# Nanobody edits against a Halanaerobium saccharolyticum substrate-binding family protein

The target is a substrate-binding family protein from Halanaerobium saccharolyticum.

Target sequence: MLKYFYAMLVTRYKESLELDHKIFDLYEEGLGIVYIDRINKYNSEAIATVLSDRKAGSQMMVNKFITMGHKKIAYVGNIESERFMGYKKAFQENNFKLQDDFIYNTGWNDGYRVGTIAAKKIIKAEKRPTGVVCFNDQVAVGLVQCLQKNDIKVPAEISVSGFDNIEISEYFSPALTTVDIPKRTLARKAVELFVEMIKNKNTADQKRQFIYPVELKYRDSIRKIKQ

Starting nanobody, numbered sequentially along the chain: QVQLVESGGGLVQAGGSLRLSCAASGFTDEILITHWYRQAPGKEREWVAAIILIVDYTHYADSVKGRFTISRDNAKNTVYLQMNSLKPEDTAVYYCNVLTLSSSGLFDFYWGQGTQVTVSS

The predicted pose of the binder on its target:
């Protein structure tokens, strides 16, 4: 029997194993819990989870850079993420060698300032990439803004992509090439699971993870490179 | 610039009725769920009712089932709580709370300021 009537929808916060452990304890006490677009790192198998296919999304994006002629493609983001797995998979499939110099690990840090910090490192680096695949749109916007402040043209000198297709990505200058996630589909499924927990308590779907496809949103922040 | 404004509270005799409103303004994010909570003096805030907008589902605490009805007017971006057969134990400050989904995929909660309901015997 559920101890509490209400369920918890867990979304993107600053991720921590300690928080995920506390949320798992609430789950064991009978709170209905659905994770949306993240995984409980303490115990991912027990808790209902609704995800975008982040690995496929990043893989598609890197493949887009490759088909546009880029060879020096950096990653800015958490290297423990499925997005980094997609980056690696695209390199593997195209027989590209991973280069540590192009991997800008952010750890669990996120947001516009993370992008600013990464841009400063790229500017100072001995080897400059022609393309940068960012963990998400906020990182990409902060990175592009910092590059532009330092007179580096996007996409003309460095192409940049994001992930999530947040509102600013369309209206930013340049408009940001990104991965569109099916936000409403994820939210609808999560709320459907939540309602089932409320209505039936013990009839929740045995399947714990629901993974939904994503689409590349091509805009103005990447360019074709000749040769 | 986002605001939730509750209204419709007041003093009413036992057995009477009130209709509370929760008007949402300034939201660019999609509102997925609207909750009603209440807090009596010296007590913990308690959940009363919810409308889950994207699947058109309503749910009620046992203490209010059959007496309270939650509804919506999408054109006015407003959710209502019709409270009938009021009892002195329904006396509380009533709060609306919304769960939103941002364009970046973040869920957030927003609270209104509350409206006082006093039910006299």
């Amino acid at each position: 029997m559920l101890k509490y009537f209400y369920a918890m929808l867990v979304t993107r916060y600053k991720e921590s194993l300690e928080l995920d452990h506390k949320i798992f304890d609430l789950y064991e006490e009978g709170l209905g819990i659905v994770y949306i677009d993240r995984i409980n790192k303490y115990n991912s198998e027990a808790i209902a989870t609704v995800l975008s296919d982040r690995k496929a999304g990043s893989q598609m994006m890197v493949n887009k850079f490759i088909t546009m002629g880029h060879k020096k493609i950096a990653y800015v983001g958490n290297i423990e993420s499925e997005r980094f797995m997609g980056y690696k998979k695209a390199f593997q499939e195209n027989n590209f060698k991973l280069q540590d110099d192009f991997i800008y690990n952010t750890g669990w840090n996120d947001g516009y300032r993370v992008g600013t910090i990464a841009a400063k490192k790229i500017i100072k680096a001995e080897k400059r990439p022609t393309g940068v695949v960012c963990f998400n749109d906020q990182v990409a916007v902060g990175l592009v803004q910092c590059l532009q402040k330092n007179d580096i043209k996007v996409p003309a000198e460095i192409s940049v992509s994001g992930f999530d297709n947040i509102e600013i990505s369309e209206y930013f200058s340049p408009a940001l090439t990104t991965v569109d996630i099916p936000k409403r589909t994820l939210a609808r499924k999560a709320v459907e699971l939540f309602v089932e927990m409320i209505k039936n308590k013990n009839t929740a779907d045995q399947k714990r993870q629901f993974i939904y496809p994503v689409e590349l949103k091509y805009r103005d922040s990447i360019r074709k490179i000749k040769q | 610039q986002v605001q939730l404004v509750e209204s419709g509270g007041g003093l009413v005799q036992a057995g009477g009725s009130l209709r509370l409103s929760c008007a949402a303004s300034g939201f660019t994010d999609e509102i997925l769920i609207t909750h009603w909570y209440r807090q009596a003096p010296g007590k913990e805030r308690e959940w009363v009712a919810a409308i889950i907008l994207i699947v058109d589902y309503t749910h009620y605490a046992d203490s209010v089932k059959g007496r309270f009805t939650i509804s919506r007017d999408n054109a006015k971006n407003t959710v209502y709580l019709q409270m009938n057969s009021l009892k002195p134990e329904d006396t509380a400050v009533y709060y609306c709370n919304v769960l939103t989904l941002s364009s970046s995929g973040l869920f957030d909660f927003y609270w209104g300021q509350g409206t006082q309901v006093t039910v006299s015997s």

All structures and outcomes below are computed predictions, and none was measured in an assay.

Step 1. E30P + Y57E changes CDR1 and CDR2 of the starting nanobody, which has no reliable placement on the target and thus no assignable contacts. The pair is predicted to impair binding. The variant cannot be placed either, so contacts do not explain the result, and the starting sequence remains the working design.

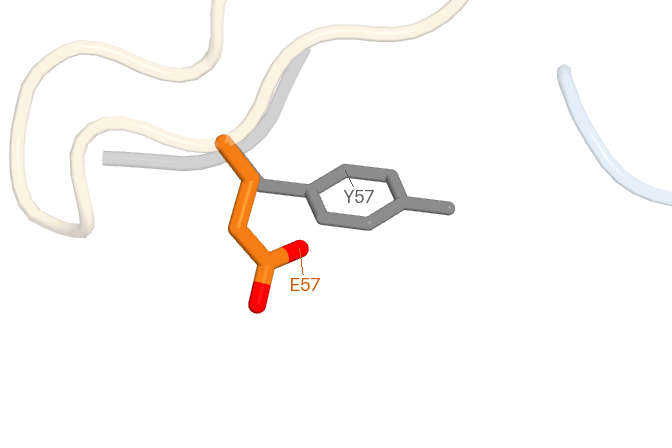
Y57E, with the old binder laid onto the new pose, the old side chain gray and the new one orange; target residues, blue in close-ups, are too distant to appear here. Throughout, dashed lines are the polar contacts of just the one model drawn; the description keeps to bonds found in a majority of the models.

Step 2. S102H + F107P replaces two CDR3 residues whose partners are likewise unknown. The modelled interface deteriorates, and both edits are dropped. The pose is still too uncertain to suggest a cause.

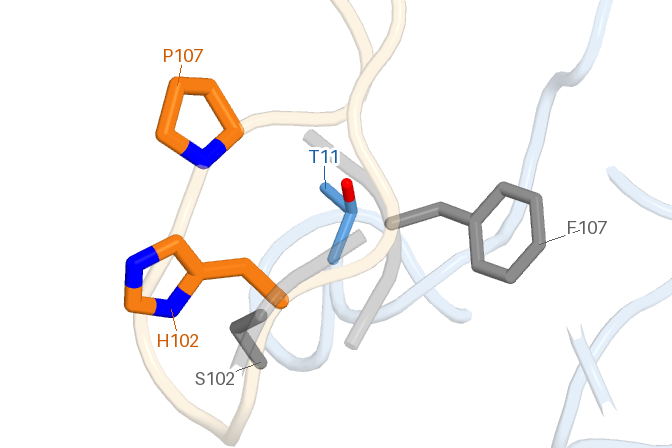
S102H + F107P near target T11, with the old binder laid onto the new pose.

Step 3. I52Y puts an aromatic ring at a CDR2 position with no established contacts. The modelled interface improves greatly, and the edit enters the working design. The nanobody now has a well-defined pose, with Y52 against target V191, F194 and V195. These form a hydrophobic patch on one helix, and the broad ring probably covers it better than isoleucine does in this design.

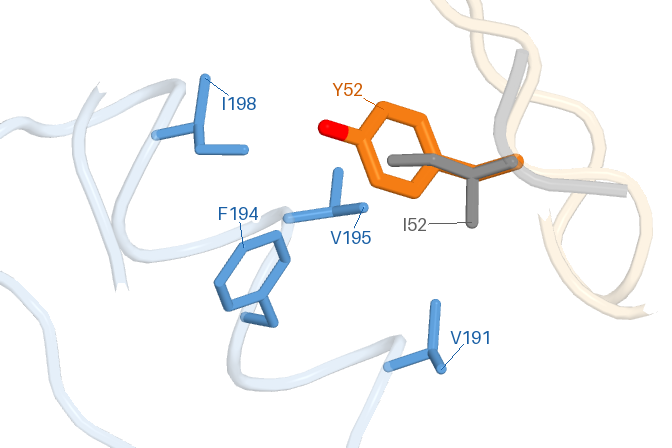
I52Y with target V191, F194, V195 and I198.

Step 4. I33T + I54A + V55I alters CDR1 and CDR2. Binder I33 has no consistent partner, I54 touches target R184, R188 and V191 and makes a backbone hydrogen bond to R188, and V55 touches target R188, V191 and E192. Predicted binding is severely impaired, and the edits are discarded. No reliable pose remains. Alanine may remove packing against the helix while the larger isoleucine crowds it, but the three effects cannot be separated.

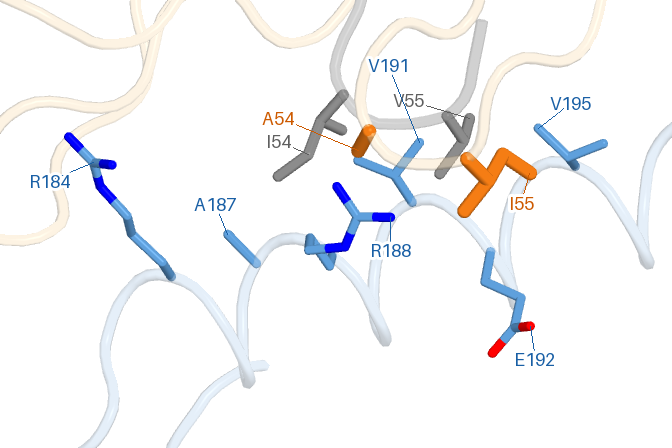
I54A + V55I with target R184, A187, R188, V191, E192 and V195.

Step 5. H35W + S103D + S104W introduces two tryptophans and an acid. Binder H35 has no regular contact, while in CDR3 S103 hydrogen-bonds to target E167 and S104 touches target I166. The modelled interface improves, and all three edits are carried forward. W35 reaches target F5, and W104 covers target Q138 and I166. D103 lies against target I166 and E167, hydrogen-bonds to the E167 backbone and forms a salt bridge with target K183, although it sits near the like charge of E167. Binder F107 gains target L9, and L106 loses target R12. The added aromatic surface and salt bridge plausibly outweigh the repulsion, though no single edit can be credited.

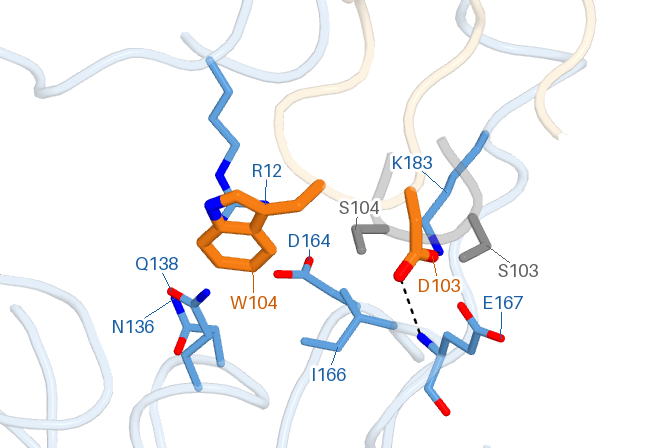
S103D + S104W among target residues including Q138, I166, E167 and K183.

Step 6. E30S + L32R + W104Q changes E30, which forms a salt bridge with target R184, L32, which grazes target A187, and W104, which rests on target Q138 and I166. The modelled interface deteriorates sharply, so the working design stands. The variant has no dependable placement. Removing an acid and adding an arginine near target R184 may be electrostatically unfavorable, and glutamine offers less packing surface than tryptophan.

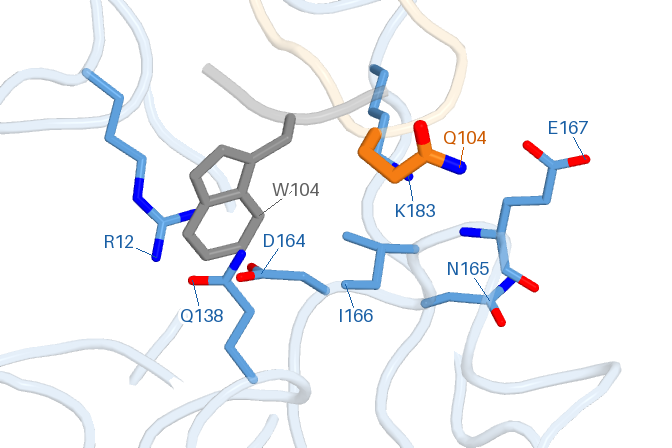
W104Q laid onto the earlier design's pose, near target residues including Q138, N165, I166 and E167.

Step 7. Y52L + Y57M + F107N replaces three aromatic residues. Y52 contacts target V191, F194, V195 and I198, Y57 contacts target V195 and K199, and F107 contacts target L9, T11, I36 and A187. The combination is predicted to impair binding greatly and is not kept. In a shifted pose, L52 only brushes V191 and V195, M57 retains just V195, and N107 has no lasting contact. Binder L106 gains packing and a backbone hydrogen bond with target T11, while E30 stops packing against target R184. Reduced coverage of two largely hydrophobic patches is the likely cost.

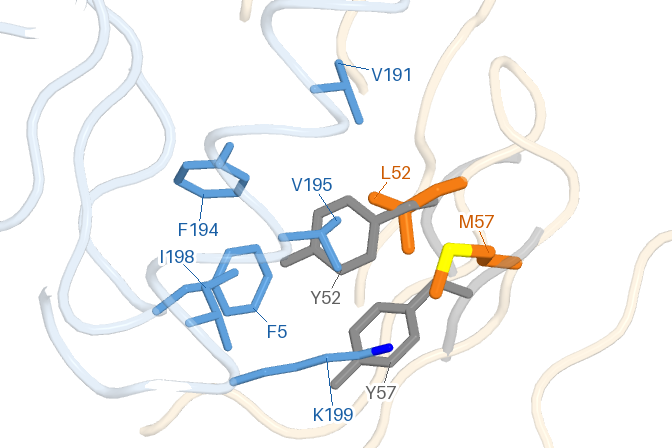
Y52L + Y57M with target F5, V191, F194, V195, I198 and K199.

Step 8. L32I + V55L + L101G edits each CDR once. L32 lightly touches target A187, V55 sits against target R188, V191 and E192, and L101 lies along target K183 and R184. A large deterioration of the modelled interface follows, and the edits are dropped. The pose becomes uncertain. Glycine may cost packing and loosen CDR3, and leucine may fit poorly at position 55, but neither effect is isolated.

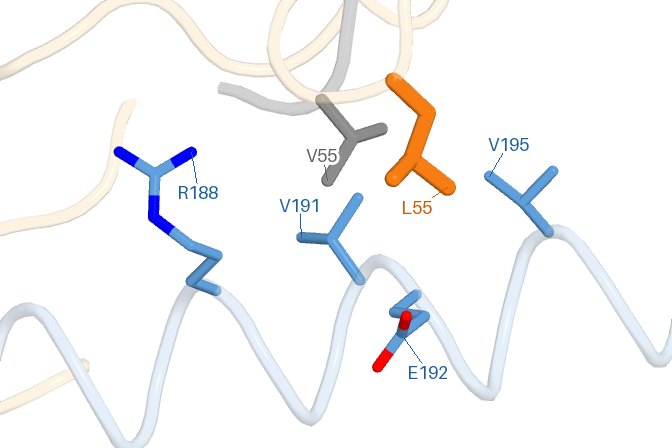
V55L with target R188, V191, E192 and V195.

Step 9. I54Y enlarges the residue that lies against target R184, R188 and V191 and hydrogen-bonds to R188 through the backbone. The edit is predicted to impair binding, so I54 stays. Y54 keeps R188 and V191 but loses R184 and the hydrogen bond. Binder I33 and V55 both lose target V191, with V55 gaining V195, and W35 leaves target F5. The ring appears too bulky to let its neighbors seat closely.

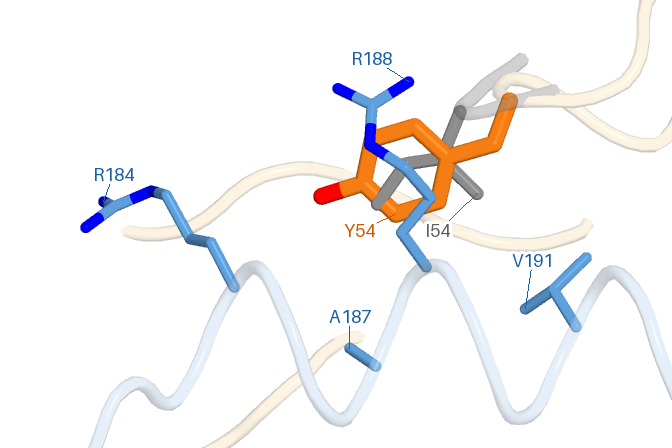
I54Y with target R184, A187, R188 and V191.

Step 10. W35I + Y52L exchanges two rings for aliphatic side chains. W35 touches target F5, and Y52 covers target V191, F194, V195 and I198. Predicted binding is essentially unchanged, and the working design is retained. I35 contacts target F5 and Y6, and L52 contacts target F5 and V191. Binder A50, I54 and L106 gain target F5, A187 and T11 respectively, while V55 loses target E192 and F107 loses T11. New packing around F5 may offset the losses on the helix, so a ring at position 52 is not essential in every context.

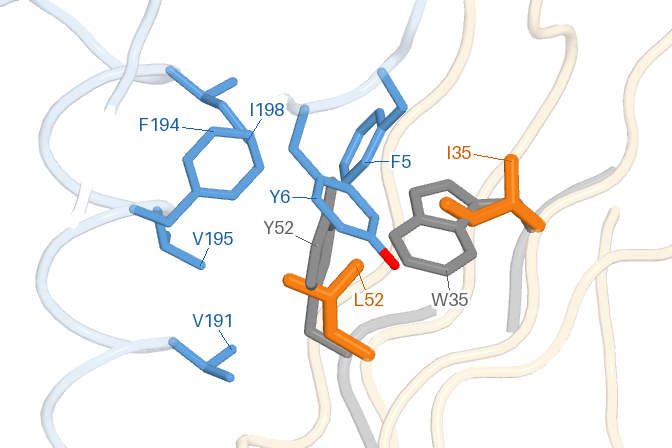
W35I + Y52L with target F5, Y6, V191, F194, V195 and I198.

Step 11. Y52W + F107I enlarges the ring on target V191, F194, V195 and I198 and removes the one on target L9, T11, I36 and A187. The modelled interface deteriorates greatly, and neither edit is adopted. With no trustworthy pose, the cause is open: tryptophan may overfill its site, isoleucine may underfill the other, or both.

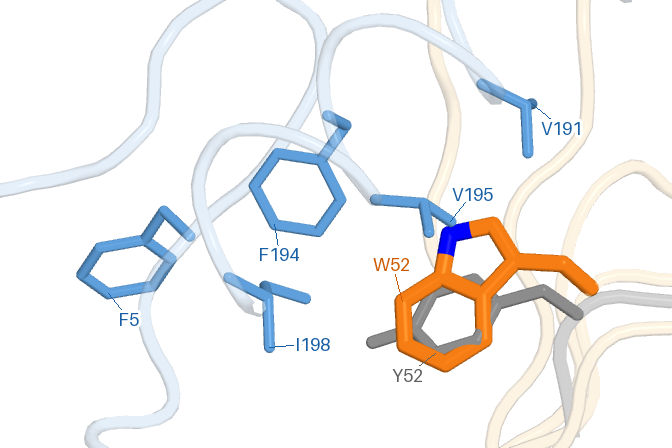
Y52W with target F5, V191, F194, V195 and I198.

Step 12. Y52N + L101P + L106P changes Y52 on the same hydrophobic patch, L101 on target K183 and R184, and L106 on target I36, D37 and K183. These edits are predicted to impair binding severely and are set aside. The nanobody can no longer be placed reliably. A small polar amide probably suits the patch poorly, and two prolines may distort CDR3.

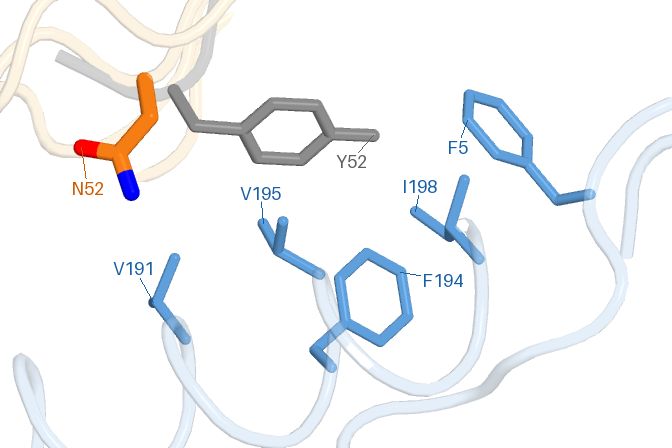
Y52N laid onto the earlier design's pose, with target F5, V191, F194, V195 and I198.

Step 13. E30L + I54T alters two partners of target R184: E30 packs against it and forms a salt bridge, while I54 spans it and target R188 and V191. The modelled interface deteriorates sharply, leaving the working design as it is. The pose moves, with L30 touching R184 without a charge pair and T54 keeping only R188. Binder V55 trades target V191 for V195, and W104 gains target E167. Binder D103 gains a salt bridge to R184 but loses target I166 and its hydrogen bond to the E167 backbone. Losing both the acid and the hydrophobic bulk at position 54 probably outweighs the gains.

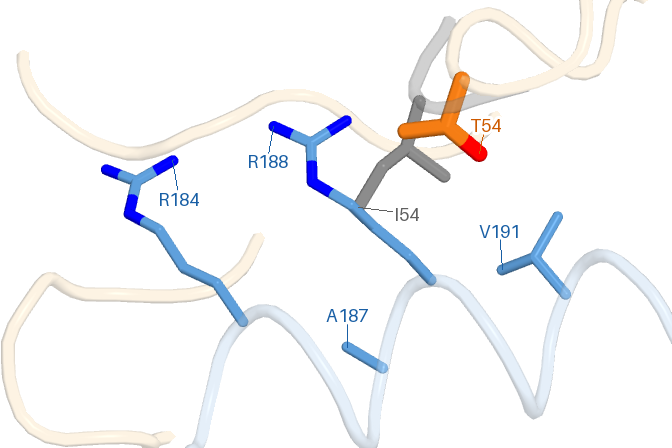
I54T with target R184, A187, R188 and V191.

Step 14. Y57F + D103K removes a hydroxyl and reverses a charge. Y57 touches target V195 and K199, while D103 contacts target I166 and E167 and pairs with target K183. The edits are predicted to improve binding, and both join the working design. In a shifted pose, F57 keeps both partners, and K103 only skims K183. Binder W104 gains target N165, E167 and E170, while F107 loses target L9. Relieving the repulsion with E167 may let W104 settle onto this acidic region, although a contribution from Y57F cannot be excluded.

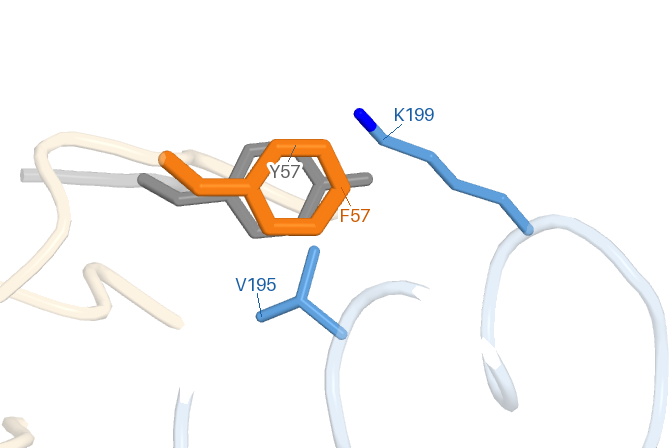
Y57F with target V195 and K199.

Step 15. I54Y is applied to the updated working design, where I54 still touches target R184, R188 and V191. The modelled interface deteriorates greatly, and isoleucine is retained. Y54 contacts R188 and V191 and hydrogen-bonds to the R188 backbone, but it loses R184 and the pose moves. Binder E30, V55 and W104 lose packing against target R184, V191 and N165 respectively. As in step 9, the ring seems to displace other contacts.

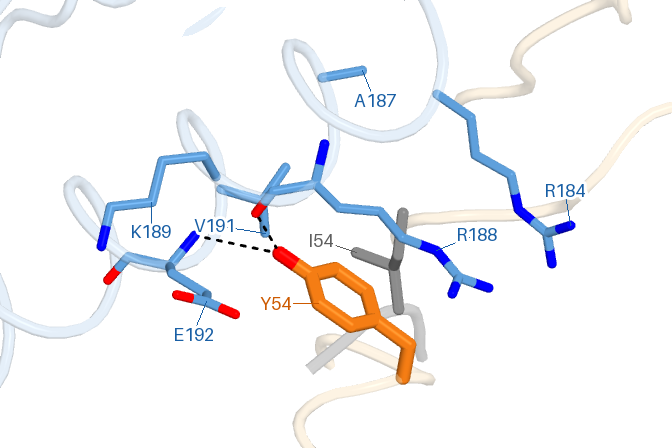
I54Y with target R184, A187, R188, K189, V191 and E192.

The best design overall comes from step 14 and differs from the start by H35W + I52Y + Y57F + S103K + S104W. Its interface is modelled with confidence, and its predicted binding is greatly improved.

Final sequence: QVQLVESGGGLVQAGGSLRLSCAASGFTDEILITWWYRQAPGKEREWVAAIYLIVDFTHYADSVKGRFTISRDNAKNTVYLQMNSLKPEDTAVYYCNVLTLSKWGLFDFYWGQGTQVTVSS

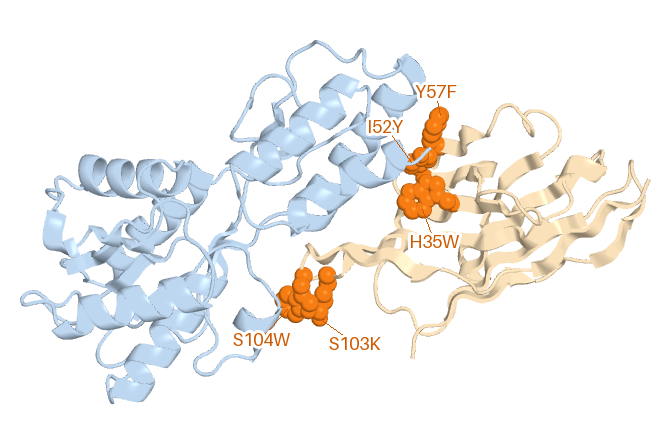
The final complex, with the target pale blue, the binder pale orange and side chains that differ from the start as orange spheres.

The predictions favor a binder whose CDR2 covers the target helix from R184 to K199 with closely fitting, largely hydrophobic side chains. Tyrosine at binder position 52 gives the only gain traced to a single edit, although leucine is tolerated alongside W35I. Position 54 favors isoleucine, and the best design has valine at 55 and phenylalanine at 57. Binder I33 and H59 extend this coverage, while E30 and L101 meet target R184 with an acid and an aliphatic chain.

In CDR3, the favored design places W104 over target N165, I166, E167 and E170, and F107 against target M8, T11, I36 and A187, with binder L99 also on M8. Binder W35 and K103 arrived with other edits and are not among the main final contacts, so their own value is uncertain.

The clearest thing to avoid is tyrosine at position 54, which impairs predicted binding in two backgrounds. On the weaker evidence of combined edits, the predictions also disfavor small or polar residues at 54, larger ones at 55, tryptophan or asparagine at 52, loss of the acid at 30 or the rings at 104 and 107, and glycine or proline in place of the contacting CDR3 leucines at 101 and 106.